# Substitutions in a nanobody against a Chlorobiaceae cofactor biosynthesis protein

A glutamate on one of the target's helices stood out in this site, because two loops of the starting nanobody made hydrogen bonds to it. The target was a dinitrogenase iron-molybdenum cofactor biosynthesis domain-containing protein from Chlorobiaceae.

Target sequence: MKIIIPLDEYSGPGSQVCDHFGSAPFFATVDMVSGEVSIIDNQNAHHDHGQCTPADSLADMGASAIVVKGIGPRAAAKMQSLGMDAYMAGSARTLADVIEQFGSGILNKLDVQQTCQGHGCG

Starting nanobody (VHH): EVQLVESGGGLVQPGRSLTLSCAASGFASSTSTMGWYRQAPGKQRELVAAIVRELINIADSVKGRFTISRDNAKNSIYLQMNSLRPEDTALYYCARGRFREKRLEYVWGQGTQVTVSS

Computed backbone of the complex, before any changes:
């Protein structure tokens, strides 16, 4: 089981979760079975027009979940159609908080029918 | 040295209660991600309950019967198990999950056996 977390920067476990999922400069991928984390630098990917990271690209990394502070209903539905559930970060603000709380089952899975929480990418 | 020591297991009849204790040393349990897990013979280890600061998760299979709590003065967490059933029979582990140096790692106790049998 692999999860994806958008980050404002990578500075270790204290790295802040990005408010804007689709335009995040970094992503962390976490293999919840092995416990290993990899960092993806996304700073140069969407230079123009504020494009969002495609859900297909994230799903191709083998992720089954993404943890977000917010996500648009179209993006959430697209991710679910690709087998990737969205979870809300809630009070988790750092990479370490997210990883530990997800692994403990504390984070809430987003119900796609209740994704009317403002505009994010998609 | 980080250590977790479980206690309170035993043989009990169905419908009875037990309280498991996990004493932590080498770190503060009050700010750590901690949980109770169990493993029955031939099955995978599964989460039973977790606590992170004020946030709690109880697994669906035991919701309404089990609760988790923390005593900061004793640096300990507890699992209150009520209305025990034979299917709750397992080795119960206390664990601390911690993300460090690009790795999520767990520290486990040795476990305490709970057997629910007539």
């Amino acid at each position: 089981m692999k999860i994806i977390i958008p980050l404002d920067e990578y500075s270790g476990p204290g790295s802040q979760v990005c408010d804007h999922f689709g335009s995040a400069p970094f992503f962390a991928t976490v293999d919840m079975v092995s416990g290993e984390v990899s960092i993806i630098d996304n700073q140069n990917a969407h230079h123009d027009h504020g494009q969002c990271t495609p859900a297909d690209s994230l799903a191709d990394m083998g992720a089954s979940a993404i943890v977000v502070k917010g996500i648009g209903p179209r993006a959430a539905a697209k991710m679910q159609s690709l087998g990737m559930d969205a979870y809300m970060a809630g009070s988790a603000r750092t990479l370490a908080d997210v990883i530990e709380q997800f692994g403990s089952g504390i984070l809430n899975k987003l119900d796609v029918q209740q994704t009317c929480q403002g505009h994010g990418c998609g | 040295e980080v250590q977790l020591v479980e206690s309170g297991g035993g043989l009990v009849q169905p419908g009875r209660s037990l309280t498991l204790s996990c004493a932590a040393s080498g770190f503060a349990s009050s700010t750590s991600t901690m949980g109770w897990y169990r493993q029955a013979p031939g099955k995978q280890r599964e989460l039973v309950a977790a606590i992170v600061r004020e946030l709690i998760n109880i697994a669906d299979s035991v919701k309404g019967r089990f609760t988790i709590s923390r005593d900061n003065a004793k640096n300990s967490i507890y699992l209150q198990m009520n209305s025990l059933r034979p299917e709750d029979t397992a080795l119960y582990y206390c664990a601390r999950g911690r993300f460090r140096e690009k790795r999520l790692e767990y520290v486990w106790g040795q476990g305490t056996q709970v057997t629910v049998s007539s």

Residues are numbered sequentially along each chain, not by an antibody scheme. All structures, and all verdicts on whether binding rose, fell or held, were computed rather than measured. Each step made one substitution in the incumbent, the best design up to that point.

## Step 1: F99→Y

F99→Y in CDR3 scored far below the starting design. Phenylalanine had rested among target P13, V37, L95, A96 and I99, its backbone hydrogen-bonded to the helix glutamate, E100. The tyrosine variant could not be placed reliably, possibly because this nonpolar patch had neither room nor a partner for a hydroxyl.

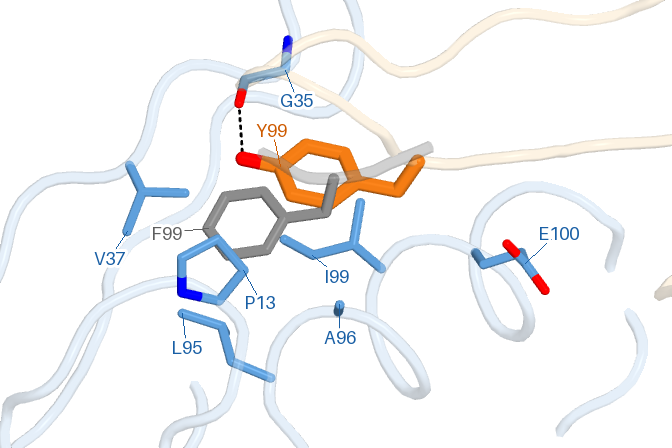
F99→Y near target P13, V37, L95, A96 and I99, with the old side chain gray, the new one orange and target residues blue. Only one of the repeated predictions is pictured each time, with dashes for its possible hydrogen bonds; some don't hold up in repeat predictions, and the text doesn't count them.

## Step 2: R98→Y

Next door in CDR3, R98→Y scored below the incumbent. Arginine had only grazed target E100, yet with tyrosine the binding arrangement became uncertain. So faint a contact does not explain the loss.

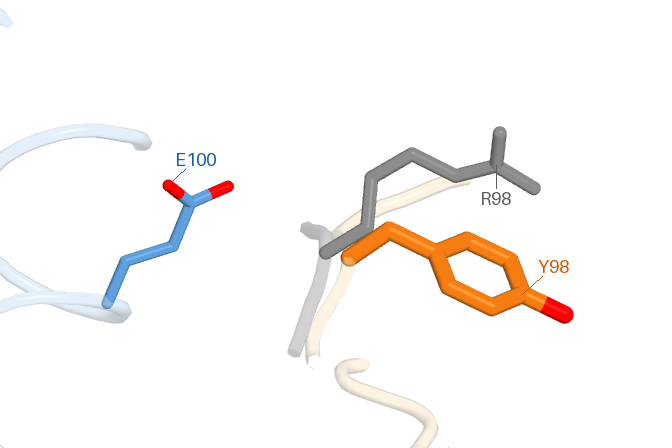
R98→Y beside target E100.

## Step 3: K102→H

The CDR3 substitution K102→H scored about level with the incumbent and was not adopted. Histidine gave up lysine's contact with target Y10 but kept the backbone hydrogen bond to target V37, suggesting that the side-chain contact mattered little.

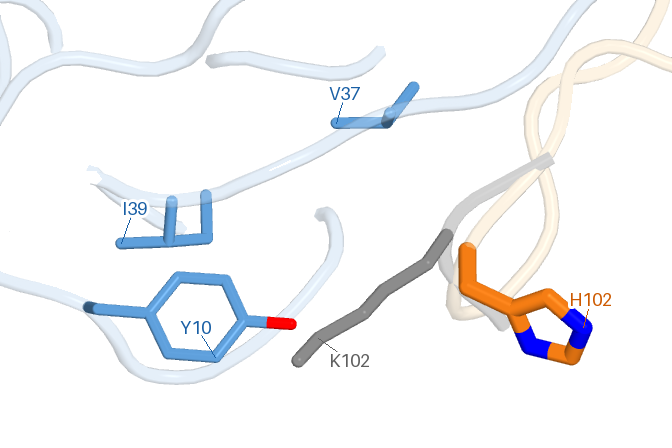
K102→H with target Y10, V37 and I39.

## Step 4: L104→Y

L104→Y, also in CDR3, scored on a par with the incumbent, so leucine stayed. Tyrosine preserved the backbone bond to target G35 and the packing against target I99, and reached target E100 too. Losses elsewhere may have offset this: binder F99 no longer bonded to target E100, and binder K102 left target Y10.

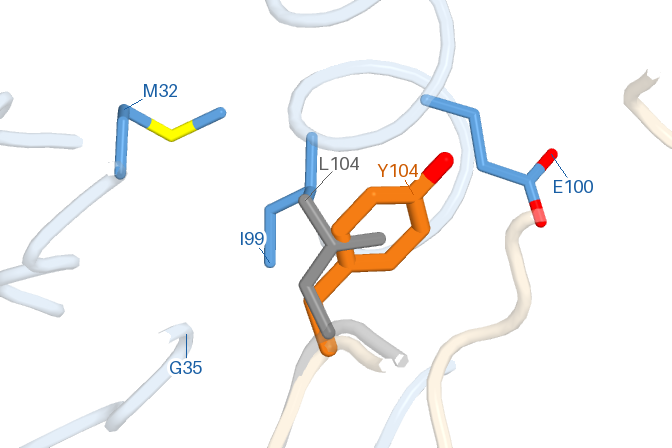
L104→Y near target M32, G35, I99 and E100.

## Step 5: G97→L

With G97→L in CDR3, the design scored above the incumbent and replaced it. Glycine had scarcely reached target E100, whereas leucine lay against both E100 and G103 of that helix. Binder L104 also gained contact with target M32. The added nonpolar side chain probably filled space that glycine had left empty.

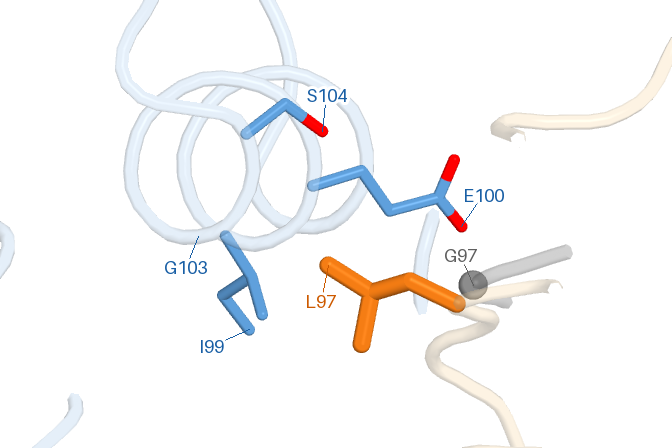
G97→L beside target I99, E100, G103 and S104.

## Step 6: E101→G

E101→G in CDR3 scored above the incumbent and was carried forward with binder L97. Glutamate had held no lasting contact, and glycine merely brushed target Y10 and P13. Binder L55 gained target Q101, while binder K102 lost its contacts with target Y10 and V37. These changes do not clearly explain the gain; removing a charge or easing the loop's turn may have helped.

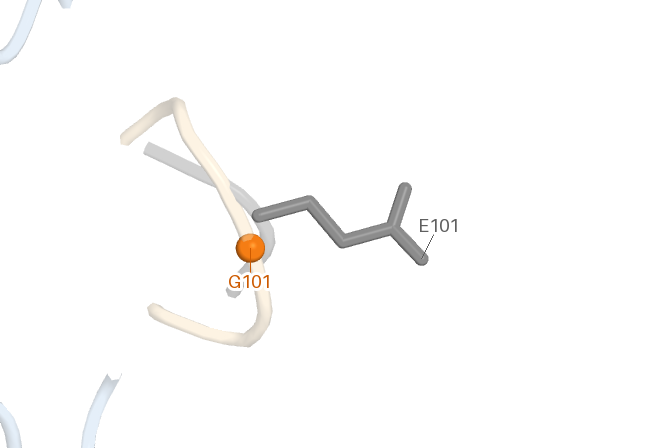
E101→G, with no target residue near enough to draw.

## Step 7: L55→Q

In CDR2, L55→Q scored below the incumbent. Leucine had spanned target Q101 and I106. Glutamine kept only the latter, and binder N57 lost its own contact with that isoleucine. A polar amide was probably a poorer neighbor for this hydrocarbon side chain.

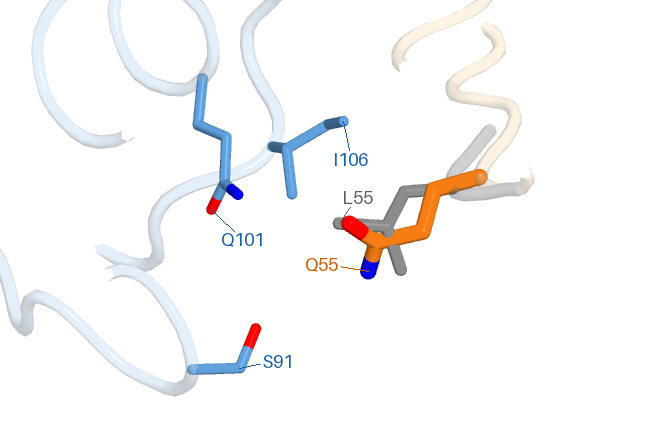
L55→Q with target S91, Q101 and I106.

## Step 8: A50→R

The CDR2 variant A50→R scored far below the incumbent. Alanine had sat against target S104. Arginine formed salt bridges with target D97 and E100, but with the nanobody in a different pose. The long side chain probably did not fit the original arrangement, and the new charge pairs did not appear to compensate.

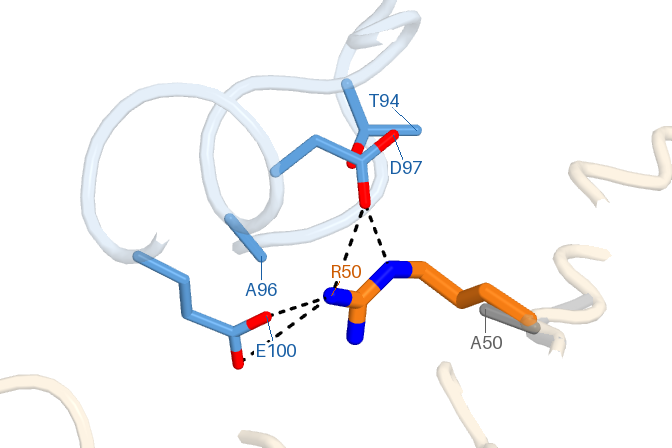
A50→R near target D97 and E100, with the old binder laid onto the new pose.

## Step 9: N57→V

N57→V in CDR2 scored far below the incumbent. Asparagine had hydrogen-bonded to the backbone of target S104 while touching target G105 and I106. Valine's side chain cannot make that bond, which may be why no dependable pose emerged.

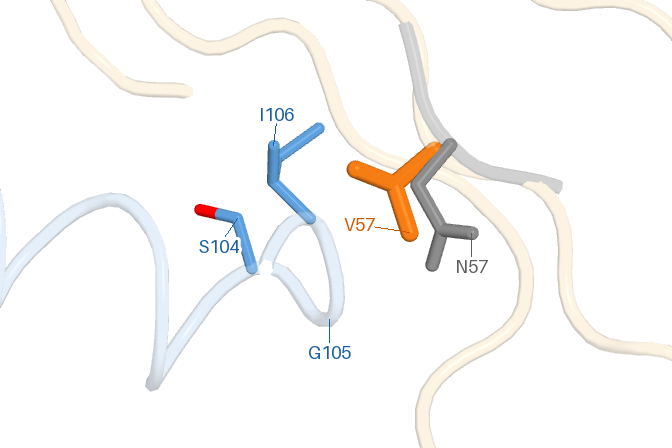
N57→V near target S104, G105 and I106, with the variant laid onto the earlier design's pose.

## Step 10: L104→I

Back in CDR3, L104→I scored about even with the incumbent and was set aside. Isoleucine retained leucine's contacts with target M32, G35 and I99 and added target V30. Binder K102 regained its backbone bond to target V37, while binder N57 slipped off target I106. Touching more residues brought no clear predicted advantage.

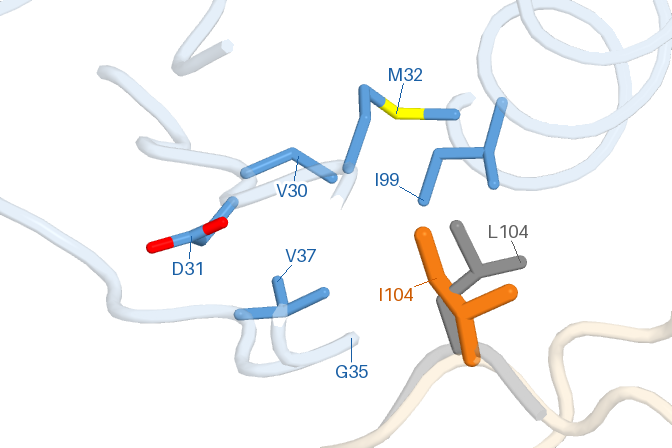
L104→I among target V30, M32, G35 and I99.

## Step 11: R103→L

The design with R103→L in CDR3 scored far below the incumbent. Arginine had donated a hydrogen bond to the backbone of target S34, whereas leucine only skimmed target G35. This loop seems to suit a polar partner. Charge may also matter, since the arginine had paired with target E36 in the starting design.

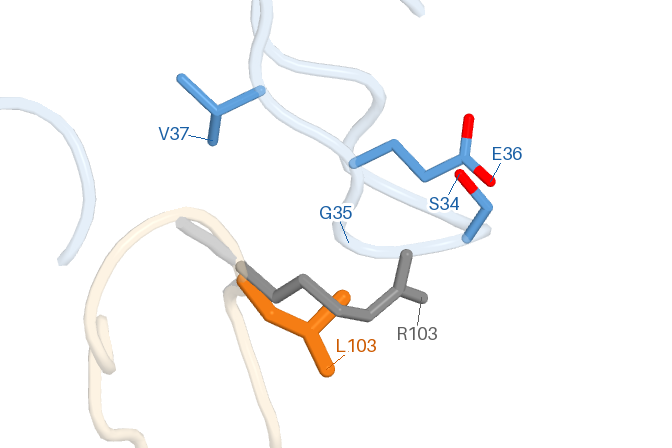
R103→L beside target S34, G35, E36 and V37.

## Step 12: L55→T

L55→T in CDR2 scored far below the incumbent. Like glutamine, threonine kept target I106 but lost target Q101, and binder N57 again parted from the isoleucine. Both results suggest a preference for leucine's nonpolar bulk, though the contacts do not explain why threonine cost more.

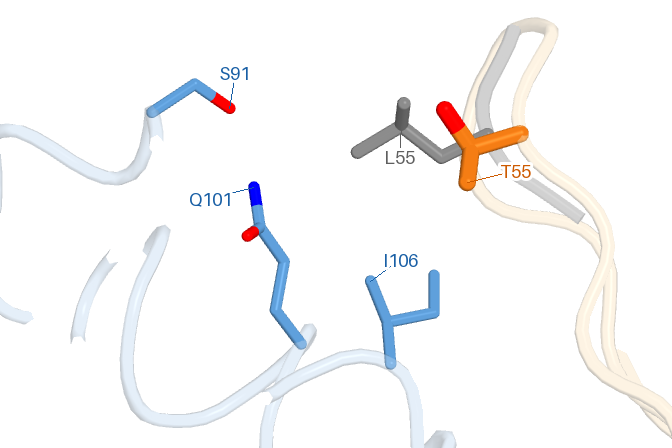
L55→T with target S91, Q101 and I106.

## Step 13: A50→T

A50→T in CDR2 scored far below the incumbent. Where alanine had fitted against target S104, threonine yielded no trustworthy placement. Taken with the arginine result, this suggests room for little more than a methyl group.

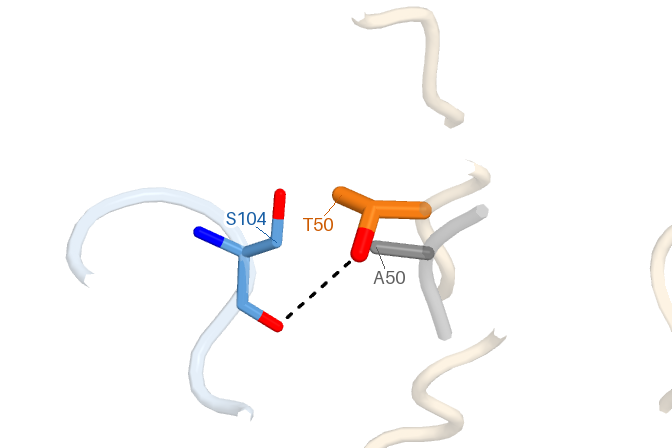
A50→T beside target S104.

## Step 14: T33→V

In CDR1, T33→V scored below the incumbent. Valine resembles threonine in shape and still touched target E100, but lacked the hydroxyl to hydrogen-bond with it. That was the likeliest cause, although binder L55 also lost target Q101, and binder L104 lost target M32 and its backbone bond to target G35.

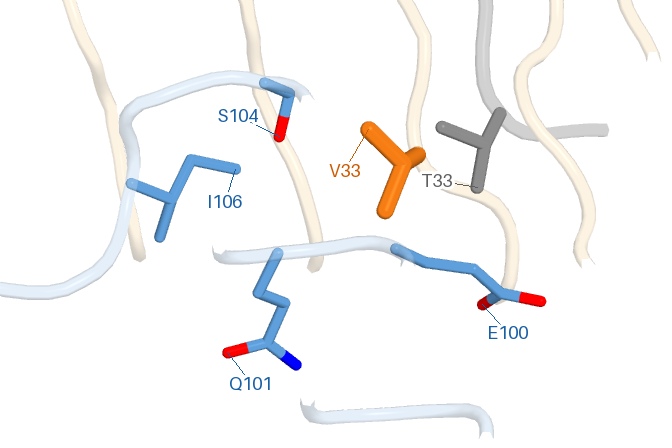
T33→V near target E100, Q101, S104 and I106.

## Step 15: F99→L

F99→L in CDR3 scored above the incumbent and took its place. Leucine let go of target V37 but kept target P13, L95, A96 and I99, along with the backbone bond to target E100. Binder K102 now leaned on target Y10 and V37 and recovered its backbone bond to the latter, while binder L55 lost target Q101. Given the tyrosine result, the patch seems to favor a smaller, wholly nonpolar side chain.

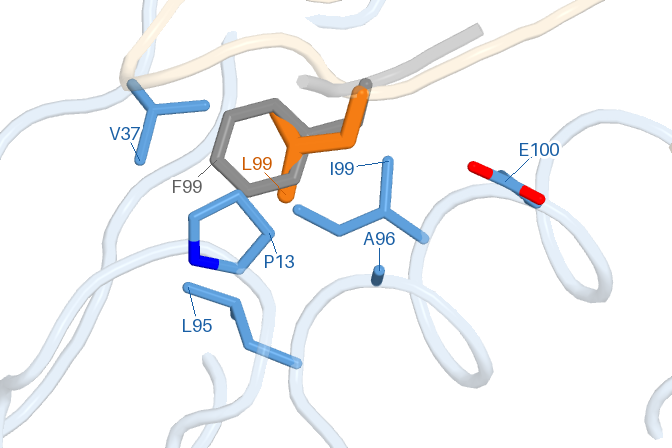
F99→L among target P13, V37, L95, A96, I99 and E100.

## Step 16: L104→V

The CDR3 substitution L104→V scored above the incumbent and was kept. Valine held the backbone bond to target G35 and packed against target G35 and I99, but no longer reached target M32. Binder V52 lost target I106, and binder L99 lost its bond to target E100. These losses do not explain the gain. Since the larger tyrosine and isoleucine had only matched leucine in earlier incumbents, compactness may have helped.

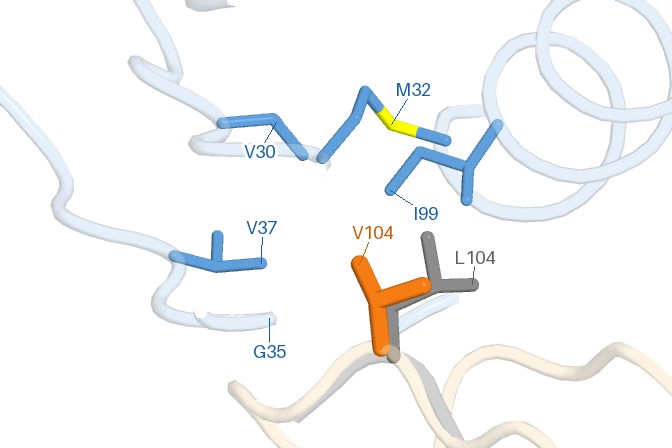
L104→V near target V30, M32, G35, V37 and I99.

## Step 17: L97→E

L97→E in CDR3 scored far below the incumbent. Leucine had covered target E100 and G103, and the glutamate variant found no convincing pose. Trading that nonpolar cover for a negative charge beside the target's glutamate probably introduced repulsion.

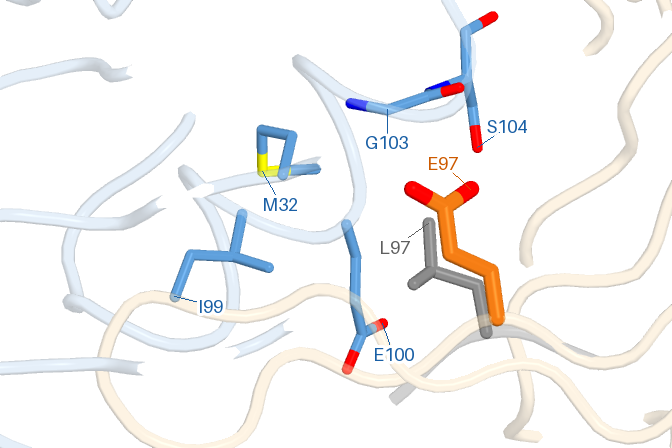
L97→E near target E100 and G103, with the variant laid onto the earlier design's pose.

## The final design: G97→L/F99→L/E101→G/L104→V

The best design was the incumbent from step 16. It scored far above the start, and its interface was predicted with confidence. That model also showed a salt bridge from binder R53 to target D97, which no step tested.

Final sequence: EVQLVESGGGLVQPGRSLTLSCAASGFASSTSTMGWYRQAPGKQRELVAAIVRELINIADSVKGRFTISRDNAKNSIYLQMNSLRPEDTALYYCARLRLRGKRVEYVWGQGTQVTVSS

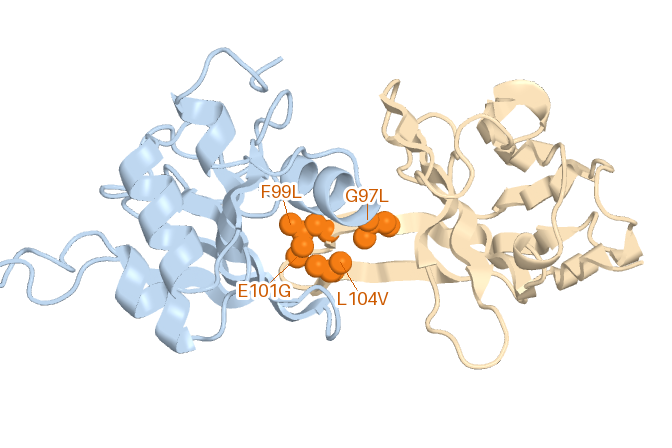
The final complex, with the target pale blue, the binder pale orange and side chains that differ from the start as orange spheres.

## What this target wants from a binder

The predictions favor aliphatic side chains in CDR3: leucine at binder position 97 over target E100 and G103, leucine at 99 in the patch of target P13, L95, A96 and I99, and valine at 104 against target G35 and I99. They prefer glycine to glutamate at binder position 101. Binder positions 102 and 104 hydrogen-bond through their backbones, which may explain their tolerance of substitution.

Around this core, the models favor polar side chains with specific partners: binder T33 for target E100, binder N57 for the backbone of target S104, and binder R103 for the backbone of target S34. They also favor keeping the binder's small A50, nonpolar L55 and, for unclear reasons, R98.

For predicted binding, the things to avoid in the nanobody are added bulk at 50, polar residues at 55, a negative charge at 97, tyrosine at 98 or 99, and nonpolar replacements at 33, 57 or 103.